Client: What is the starting design, and how does it sit on its target?

Consultant: It is an antibody Fv against Gar1, an H/ACA RNA-protein complex protein from a Candidatus Methanomethylophilaceae archaeon.

Target: MDYLGEVETITHDGKIIVRAVTTPDVNNTVFDSLEHKIGTVKRVFGPVDSPYVTVLPTTKADLNGYLNKKTYFKGENRNGKDKGRRGRN

Starting design: VH: EVQLVQSGGGLVKPGGSLRLSCAASGITLSNYAMSWVRQAPGKGLEWVSVIFTTGSTYYADSVKGRFTISRDNSKNTLYLQMNSLRAEDTAVYYCARSSYDPAEPGVMEYWGQGTLVTVSS VL: DIQMTQSPSSLSASVGDRVTITCRASQSIRNFLNWYQQKPGKAPKLLIYAASNLQSGVPSRFSGSGSETEFTLTISSLHPDDFATYYCQQTFRLSSPTFGQGTKVEIK

Backbone model:
């Protein structure tokens, strides 16, 4: 359970935007601090050292409850890269 | 009022087994991540294991494959099953509750009283 | 895993002294650092969470500072009740929330 970042915004079309400290892989599962699934990474964009991560939520209800929550992911590779990865379509 | 009451410690020979218990009151354990933390005599705190609300478990390398964290929701009790015990496992074992507060995840605010495990011939 | 290194390992101080304890992480942990106090025969007690936030009921002479890799616990004026061992802990990695080795504060 590696720290991903905090939920910054809920988009009008029902996606979660995380302000991240690292770059996850697309399709990584995103968790809360109790390891409950929040959703999956759709794309990564923005600054290399502080990217934004679009998360497709597992539920369509109560998304505003995620605002300011800390999020986590299970990294396969702890290769020590400090810089984020730009999102790709 | 949150209380974590521990039991199940004692003296055991090397290679033996022991199960520690941590009974909770004032909270429902299944709503929280729970950890075991140990302290060898005269030494510092060492994180041992965590169980998340999903049932996922993680272990320190020093105990992986020998120790199993679990819980029984019907008894509101956390367990640590310790197998293949070694002299270096001699310690006071604490159970601790991690906060689920989004601002304070993983903070160990509540601790059990500690249970001594002595592994000696 | 994230290694946490405290310094000093022990120190001697008098009542009224300003005491400073440091904790260094092997990688950036943002502000996900907690401080605990432990007295002999007792469970640890939370003092500081998220690097600088004072836990409810903890005296204001305790303060925390730092971020990323270097963190400090300060006792502005040491009291007799403050002779104890202090531990830092990272909660950046919730699946392996490791502790520092501890700092023992002894009466001089």
């Amino acid at each position: 359970m590696d720290y991903l970042g905090e939920v910054e915004t809920i988009t009008h079309d029902g996606k979660i935007i995380v302000r991240a400290v690292t770059t996850p892989d697309v399709n990584n599962t995103v968790f809360d601090s109790l390891e409950h699934k929040i959703g999956t990474v759709k794309r990564v964009f923005g600054p290399v050292d502080s990217p934004y991560v679009t998360v497709l939520p597992t539920t369509k209800a109560d998304l505003n409850g995620y605002l300011n929550k800390k999020t986590y992911f299970k990294g396969e590779n702890r290769n020590g890269k400090d810089k984020g990865r730009r999102g790709r379509n | 009022e949150v209380q974590l009451v521990q039991s199940g410690g004692g003296l055991v020979k090397p290679g033996g087994s022991l199960r520690l218990s941590c009974a909770a009151s004032g909270i429902t354990l299944s709503n929280y991540a729970m950890s075991w933390v140990r302290q060898a005599p005269g030494k510092g705190l060492e994180w041992v294991s965590v169980i998340f609300t999903t049932g996922s478990t993680y272990y320190a390398d020093s105990v992986k494959g020998r120790f199993t964290i679990s819980r029984d929701n019907s008894k509101n009790t956390l367990y640590l099953q310790m197998n293949s015990l070694r002299a270096e496992d001699t310690a006071v074992y604490y159970c601790a509750r991690s906060s689920y507060d989004p601002a304070e995840p993983g903070v160990m605010e509540y601790w059990g009283q500690g249970t001594l495990v002595t592994v000696s011939s | 895993d994230i290694q946490m290194t405290q310094s000093p390992s022990s120190l001697s101080a008098s009542v009224g002294d300003r005491v400073t304890i440091t904790c260094r992480a092997s990688q950036s942990i943002r502000n996900f650092l907690n401080w605990y106090q432990q007295k002999p025969g007792k469970a640890p007690k939370l003092l500081i969470y998220a690097a600088s936030n004072l836990q409810s009921g903890v005296p204001s002479r305790f303060s925390g500072s730092g971020s990323e890799t270097e963190f400090t616990l300060t006792i502005s004026s040491l009291h007799p009740d403050d002779f104890a061992t202090y531990y830092c802990q990272q909660t950046f990695r919730l699946s392996s929330p490791t502790f520092g080795q501890g700092t023992k504060v002894e009466i001089k």

All structures and binding effects here come from a prediction model, not from laboratory measurement. Numbering is sequential along each chain, and antibody residues carry VH or VL.

CDR-H2 covers the target's L34, E35 and H36 loop, while CDR-H3 reaches its S33, K69 and K70. CDR-L3 lies along the target's first strand, M1 to Y3, and CDR-L1 meets its Y3, V21 and K70. This design is our first reference.

Client: VL R30 in CDR-L1 rests on target V21, and VL R93 in CDR-L3 forms a salt bridge with target D2. Would VL R30K with VL R93G impair predicted recognition?

Consultant: Yes, it is predicted to suffer, and the reference stays. The mutant has no reliable pose. Glycine cannot pair with D2 and may loosen the loop, but this pair alone cannot assign blame.

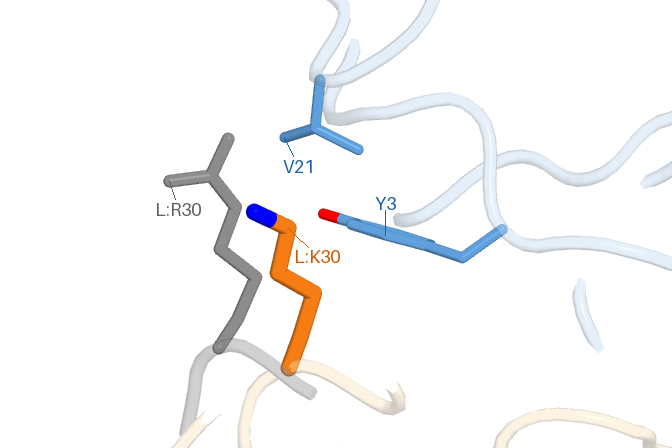
VL R30K beside target Y3 and V21, with the old side chain gray, the new one orange and target residues blue. Dashes in these pictures mark polar contacts in a single prediction; the text goes by what most predictions agree on, which may be fewer bonds.

Client: VL L94 hydrogen-bonds backbone to backbone with target M1 and nestles against M1, S33 and Y72. Does VL L94W hold on as well in the model?

Consultant: No, it is predicted to hold far less well, with no dependable placement. Tryptophan is probably too bulky for the space leucine fills.

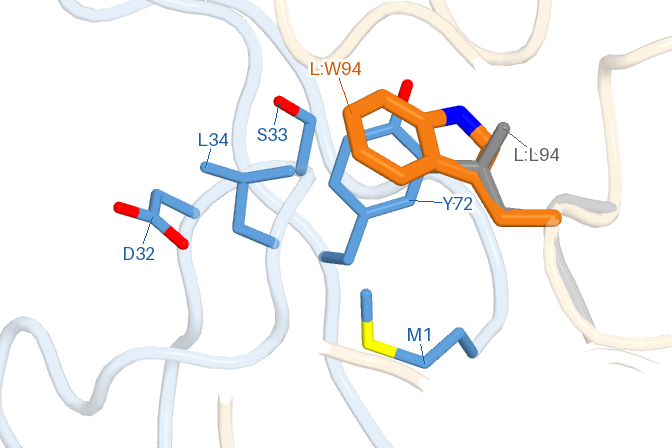
VL L94W laid onto the earlier pose, with target M1, D32, S33, L34 and Y72.

Client: Back to VL R30, against target V21. Would you keep or drop VL R30K alone?

Consultant: Keep it; predicted binding improves, making this the reference. Lysine hydrogen-bonds to target Y3, perhaps because its smaller charged tip fits there more easily. That points to VL R93G as the liability in the earlier pair.

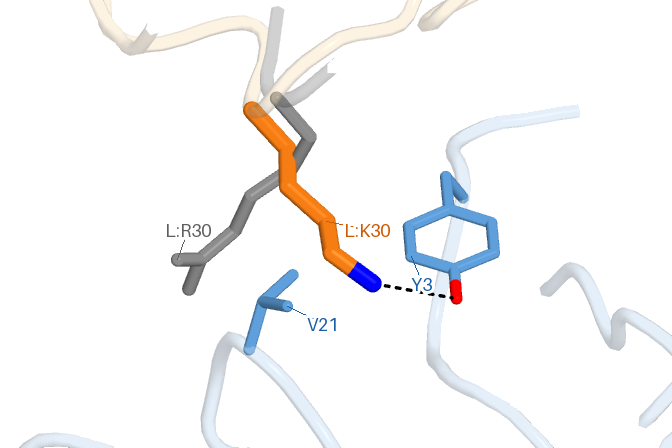
VL R30K with target Y3 and V21.

Client: In this reference's CDR-H3, VH Y100 has no consistent contact and VH P102 only grazes target K70. Is VH Y100R with VH P102D worth synthesizing for tighter binding?

Consultant: Likely so; predicted binding rises, and both enter the reference. VH R100 still lacks a stable contact, while VH D102 lies against target K69. An acid may suit this lysine-rich patch, though this mutant cannot divide the credit.

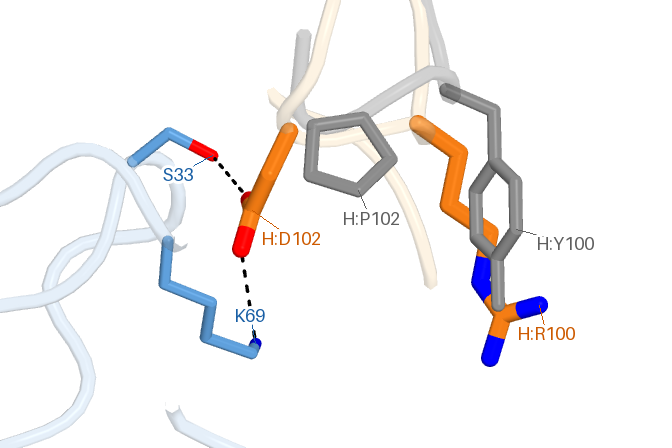
VH P102D and VH Y100R with target S33 and K69.

Client: VH T54 in CDR-H2 hydrogen-bonds to target E35 and leans on E35 and H36. Would VH T54E leave predicted binding unaffected?

Consultant: No, it is predicted to drop sharply, and no convincing pose emerges. A longer, negative side chain beside E35 probably brings both crowding and repulsion.

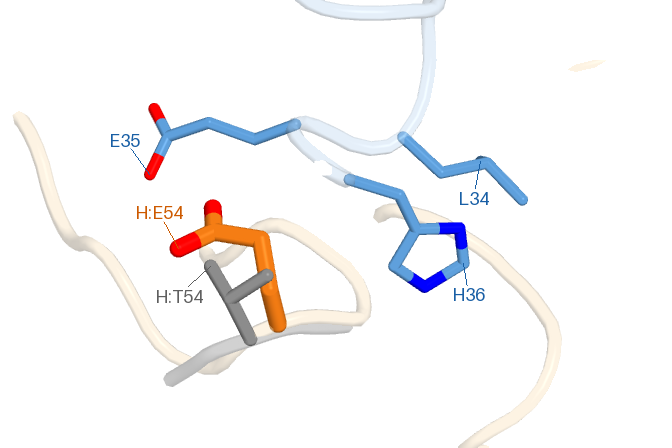
VH T54E laid onto the earlier pose, with target L34, E35 and H36.

Client: VL F92 packs against target Y3 and V21 and shares a backbone hydrogen bond with Y3. VL S95 touches target M1 and bonds to its backbone. Would VL F92Q with VL S95T impair modelled recognition?

Consultant: Yes, modelled recognition falls greatly. VL Q92 keeps the Y3 contacts but loses V21, VL T95 behaves like serine, and VH Y58 gains packing on target E35. Losing the ring's nonpolar surface is a plausible cause, although neither mutation is isolated.

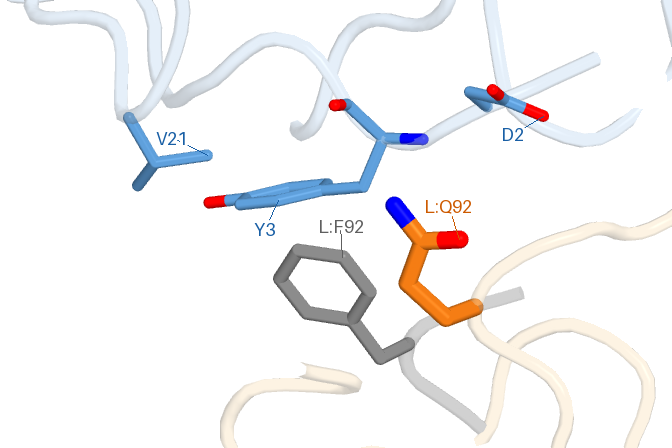
VL F92Q with target D2, Y3 and V21.

Client: Does VH T54S hold on as well as the threonine that contacts target E35 and H36?

Consultant: Yes, and even better in the prediction, so it becomes the reference. Serine gives up H36, still touches E35, and hydrogen-bonds to the backbones of L34 and E35. VH Y58 now packs against E35, and VH E104 forms a salt bridge with target K70. Shedding the methyl may let the loops settle more closely.

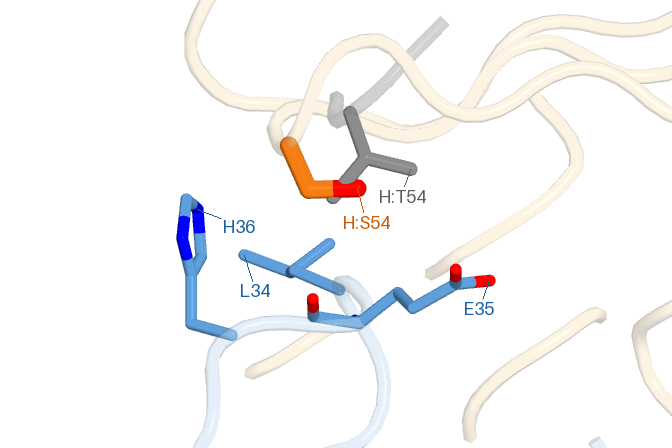
VH T54S with target L34, E35 and H36.

Client: VL F92 still meets target Y3 and V21. Keep or drop VL F92Y?

Consultant: Drop it; predicted binding suffers. Tyrosine touches Y3 but loses V21 and the backbone bond. The VH E104 bridge to target K70 and VL R93's packing on target D2 also go. The hydroxyl may fit poorly near nonpolar V21, shifting the loop.

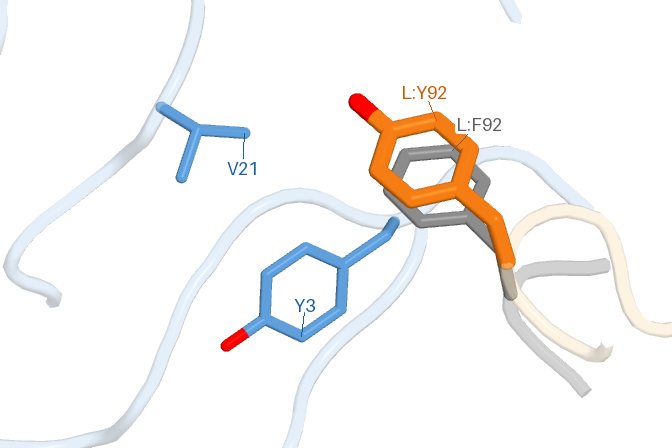
VL F92Y with target Y3 and V21.

Client: VH T53 rests on target L34 and hydrogen-bonds to its backbone and to target H36. Is VH T53F worth making?

Consultant: No, it is predicted to bind worse. Phenylalanine covers L34 and H36 and has a backbone bond to L34, but the H36 bond disappears. VH S54 trades its bonds to the target backbone for one to E35, and VH Y58 loses its E35 packing. VH R100 gains target L34 and VH D102 a backbone bond to target K70, apparently too little to offset the disturbed CDR-H2.

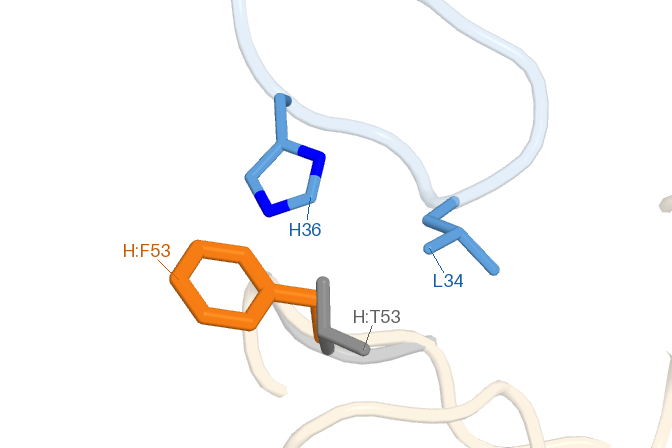
VH T53F with target L34 and H36, the old binder laid onto the new pose.

Client: VL F32 in CDR-L1 sits against target Y3 and K70. Would VL F32L leave predicted binding unchanged?

Consultant: No, predicted binding rises, and this is the new reference. Leucine touches the same residues, so the contacts don't explain the gain. It may simply fit there more comfortably than a rigid ring.

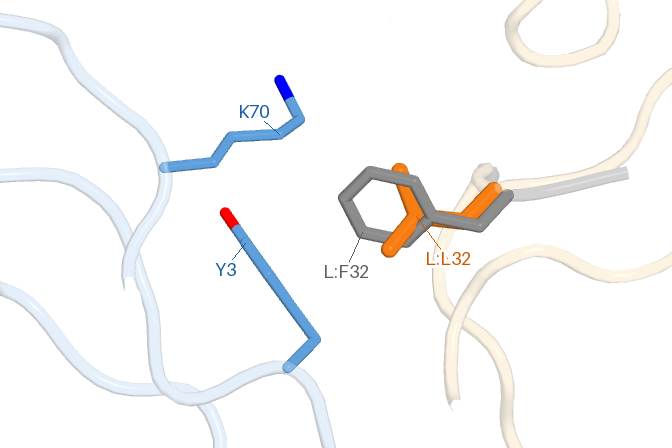
VL F32L with target Y3 and K70.

Client: VH Y58 in CDR-H2 hydrogen-bonds to target E35 and K74 and packs against E35. Would VH Y58V impair predicted recognition?

Consultant: Yes, the predicted loss is severe. Valine makes no lasting contact, and VH S54 shifts its bond from E35's backbone to its side chain. Valine presumably lacks both the reach and the hydroxyl to span those charged residues.

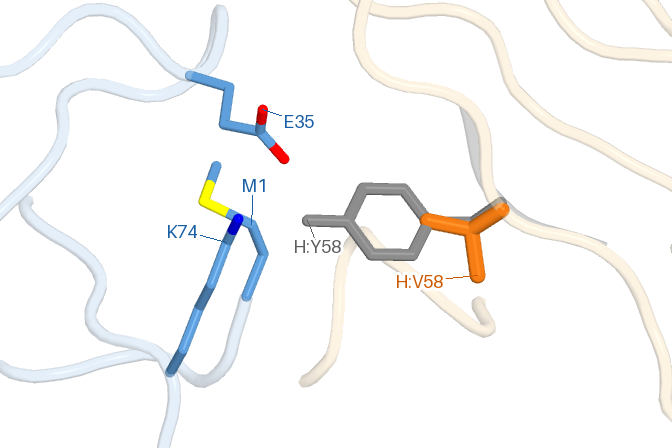
VH Y58V with target M1, E35 and K74.

Client: VH Y58 spans target E35 and K74, while VL F92 now contacts target D2, Y3 and V21. Does VH Y58K with VL F92I hold on as well?

Consultant: No, it is expected to hold much less well, and the model cannot place it confidently. Lysine might repel K74 and isoleucine might cover the first strand poorly; either or both could be responsible.

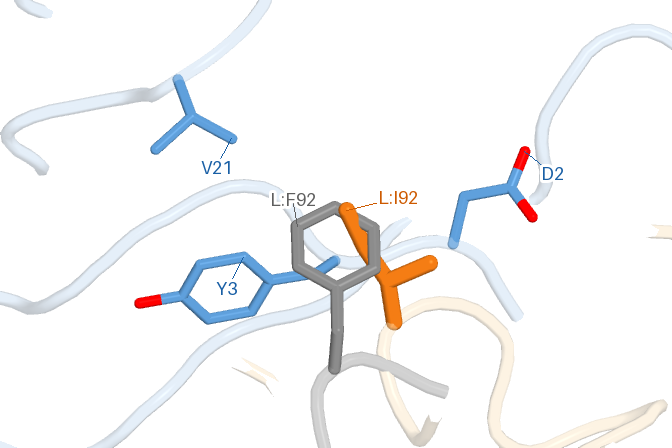
VL F92I with target D2, Y3 and V21.

Client: VL L32 packs against target Y3 and K70. Keep or drop VL L32A?

Consultant: Drop it; computed binding weakens. Alanine stays in touch with neither. Since leucine outperforms both phenylalanine and alanine, this spot seems to favor a medium-sized hydrophobic side chain.

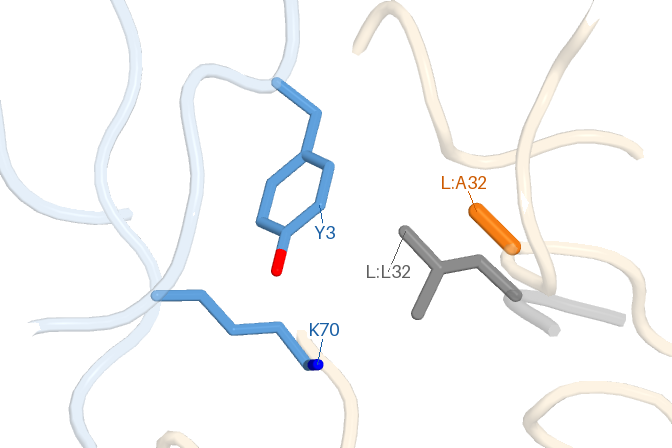
VL L32A with target Y3 and K70.

Client: VH D102 has no persistent target contact in this reference. Is VH D102P, restoring the proline, worth synthesizing?

Consultant: No, it is predicted to bind far worse. Proline packs against target K69 and has a backbone bond with K70, yet the VH E104 bridge to K70 and the VH S54 bond to target E35's backbone vanish. Aspartate therefore matters in this background, perhaps through its charge or the loop shape it allows.

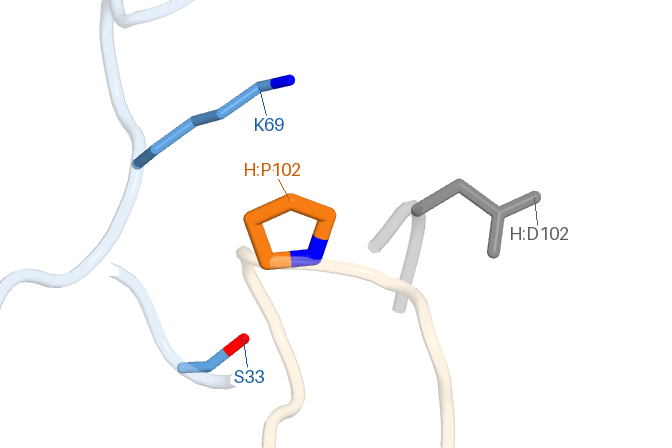
VH D102P with target S33 and K69, the old binder laid onto the new pose.

Client: VL R93 lies against target D2 and forms its salt bridge. Would VL R93N leave modelled binding unaffected?

Consultant: No, modelled binding drops. Asparagine hydrogen-bonds to D2, and VH S54 moves its bond from target E35's backbone to its side chain. A neutral hydrogen bond seems an incomplete substitute for the charge pair.

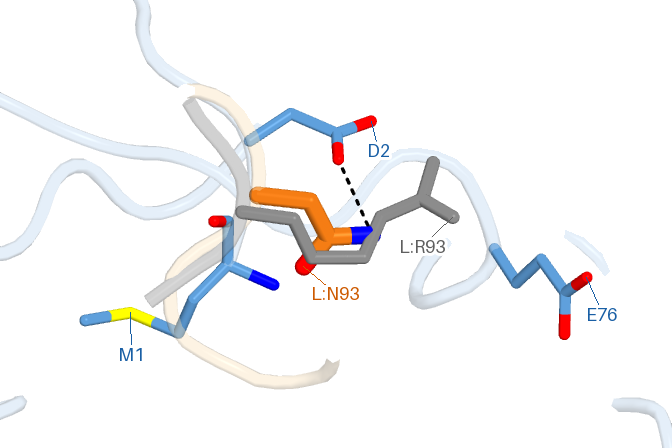
VL R93N with target M1, D2 and E76.

Client: Would VL R93E, replacing that same partner of target D2, impair predicted recognition?

Consultant: Yes, the predicted loss is large. Glutamate puts a negative charge beside D2, and VH S54 shifts as before. The order, positive over neutral over negative, suggests that charge governs this position.

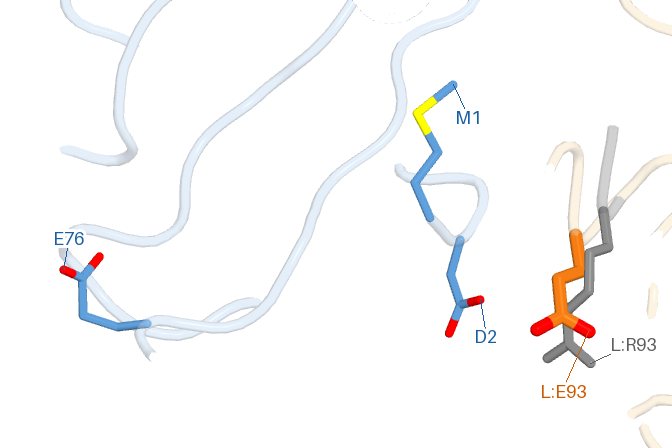
VL R93E with target M1, D2 and E76.

Client: VH F52 in CDR-H2 packs against target M1, L34 and E35, and VL F92 against target D2, Y3 and V21. Does VH F52P with VL F92Y hold on as well?

Consultant: No, predicted binding is far weaker, with no trustworthy pose. VL F92Y alone cost less on an earlier reference, so proline probably adds harm by removing a ring and constraining CDR-H2, though it is never tried alone.

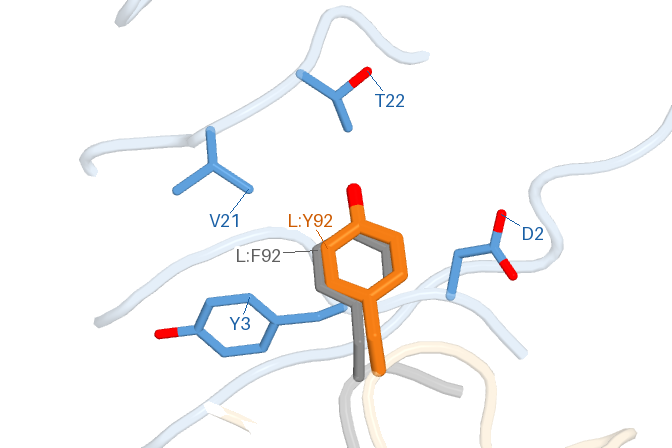
VL F92Y with target D2, Y3, V21 and T22.

Client: Which design comes out best?

Consultant: The one carrying VH T54S, VH Y100R, VH P102D, VL R30K and VL F32L. It is predicted to bind far better than the start, with a confidently modelled interface. In it, VL K30 rests on target V21, without the earlier bond to Y3.

Final design: VH: EVQLVQSGGGLVKPGGSLRLSCAASGITLSNYAMSWVRQAPGKGLEWVSVIFTSGSTYYADSVKGRFTISRDNSKNTLYLQMNSLRAEDTAVYYCARSSRDDAEPGVMEYWGQGTLVTVSS VL: DIQMTQSPSSLSASVGDRVTITCRASQSIKNLLNWYQQKPGKAPKLLIYAASNLQSGVPSRFSGSGSETEFTLTISSLHPDDFATYYCQQTFRLSSPTFGQGTKVEIK

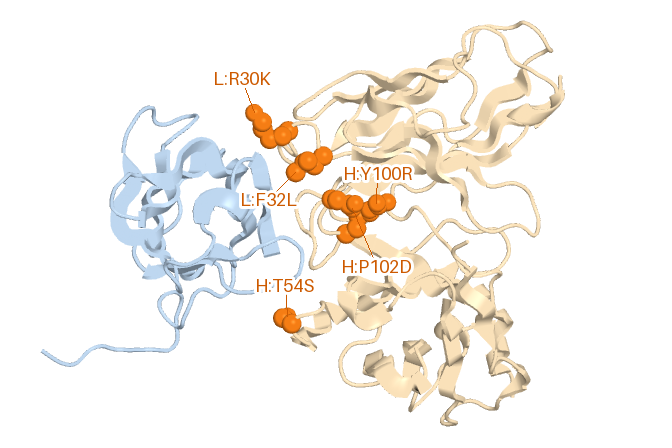
The final complex, with the target pale blue, the binder pale orange and side chains that differ from the start as orange spheres.

Client: So what does this target want from a binder?

Consultant: Along its M1 to Y3 strand, the predictions favor backbone pairing with CDR-L3, phenylalanine at VL 92, positive arginine at VL 93 facing D2, and leucine at VL 94. Around its Y3, V21 and K70, they favor lysine at VL 30 and leucine at VL 32.

At its L34 to H36 loop, they favor small hydroxyl side chains, VH T53 and VH S54, with VH Y58 spanning E35 and K74. VH F52 supplies nonpolar packing, though the evidence for it is less direct. Near the target's K69 and K70, they favor an acidic CDR-H3, with VH D102 and with VH E104 bridging to K70.

They disfavor acids beside target D2 or E35, large rings at VH 53 or VL 94, an added hydroxyl at VL 92, proline at VH 102, and side chains too short to reach at VH 58 or VL 32.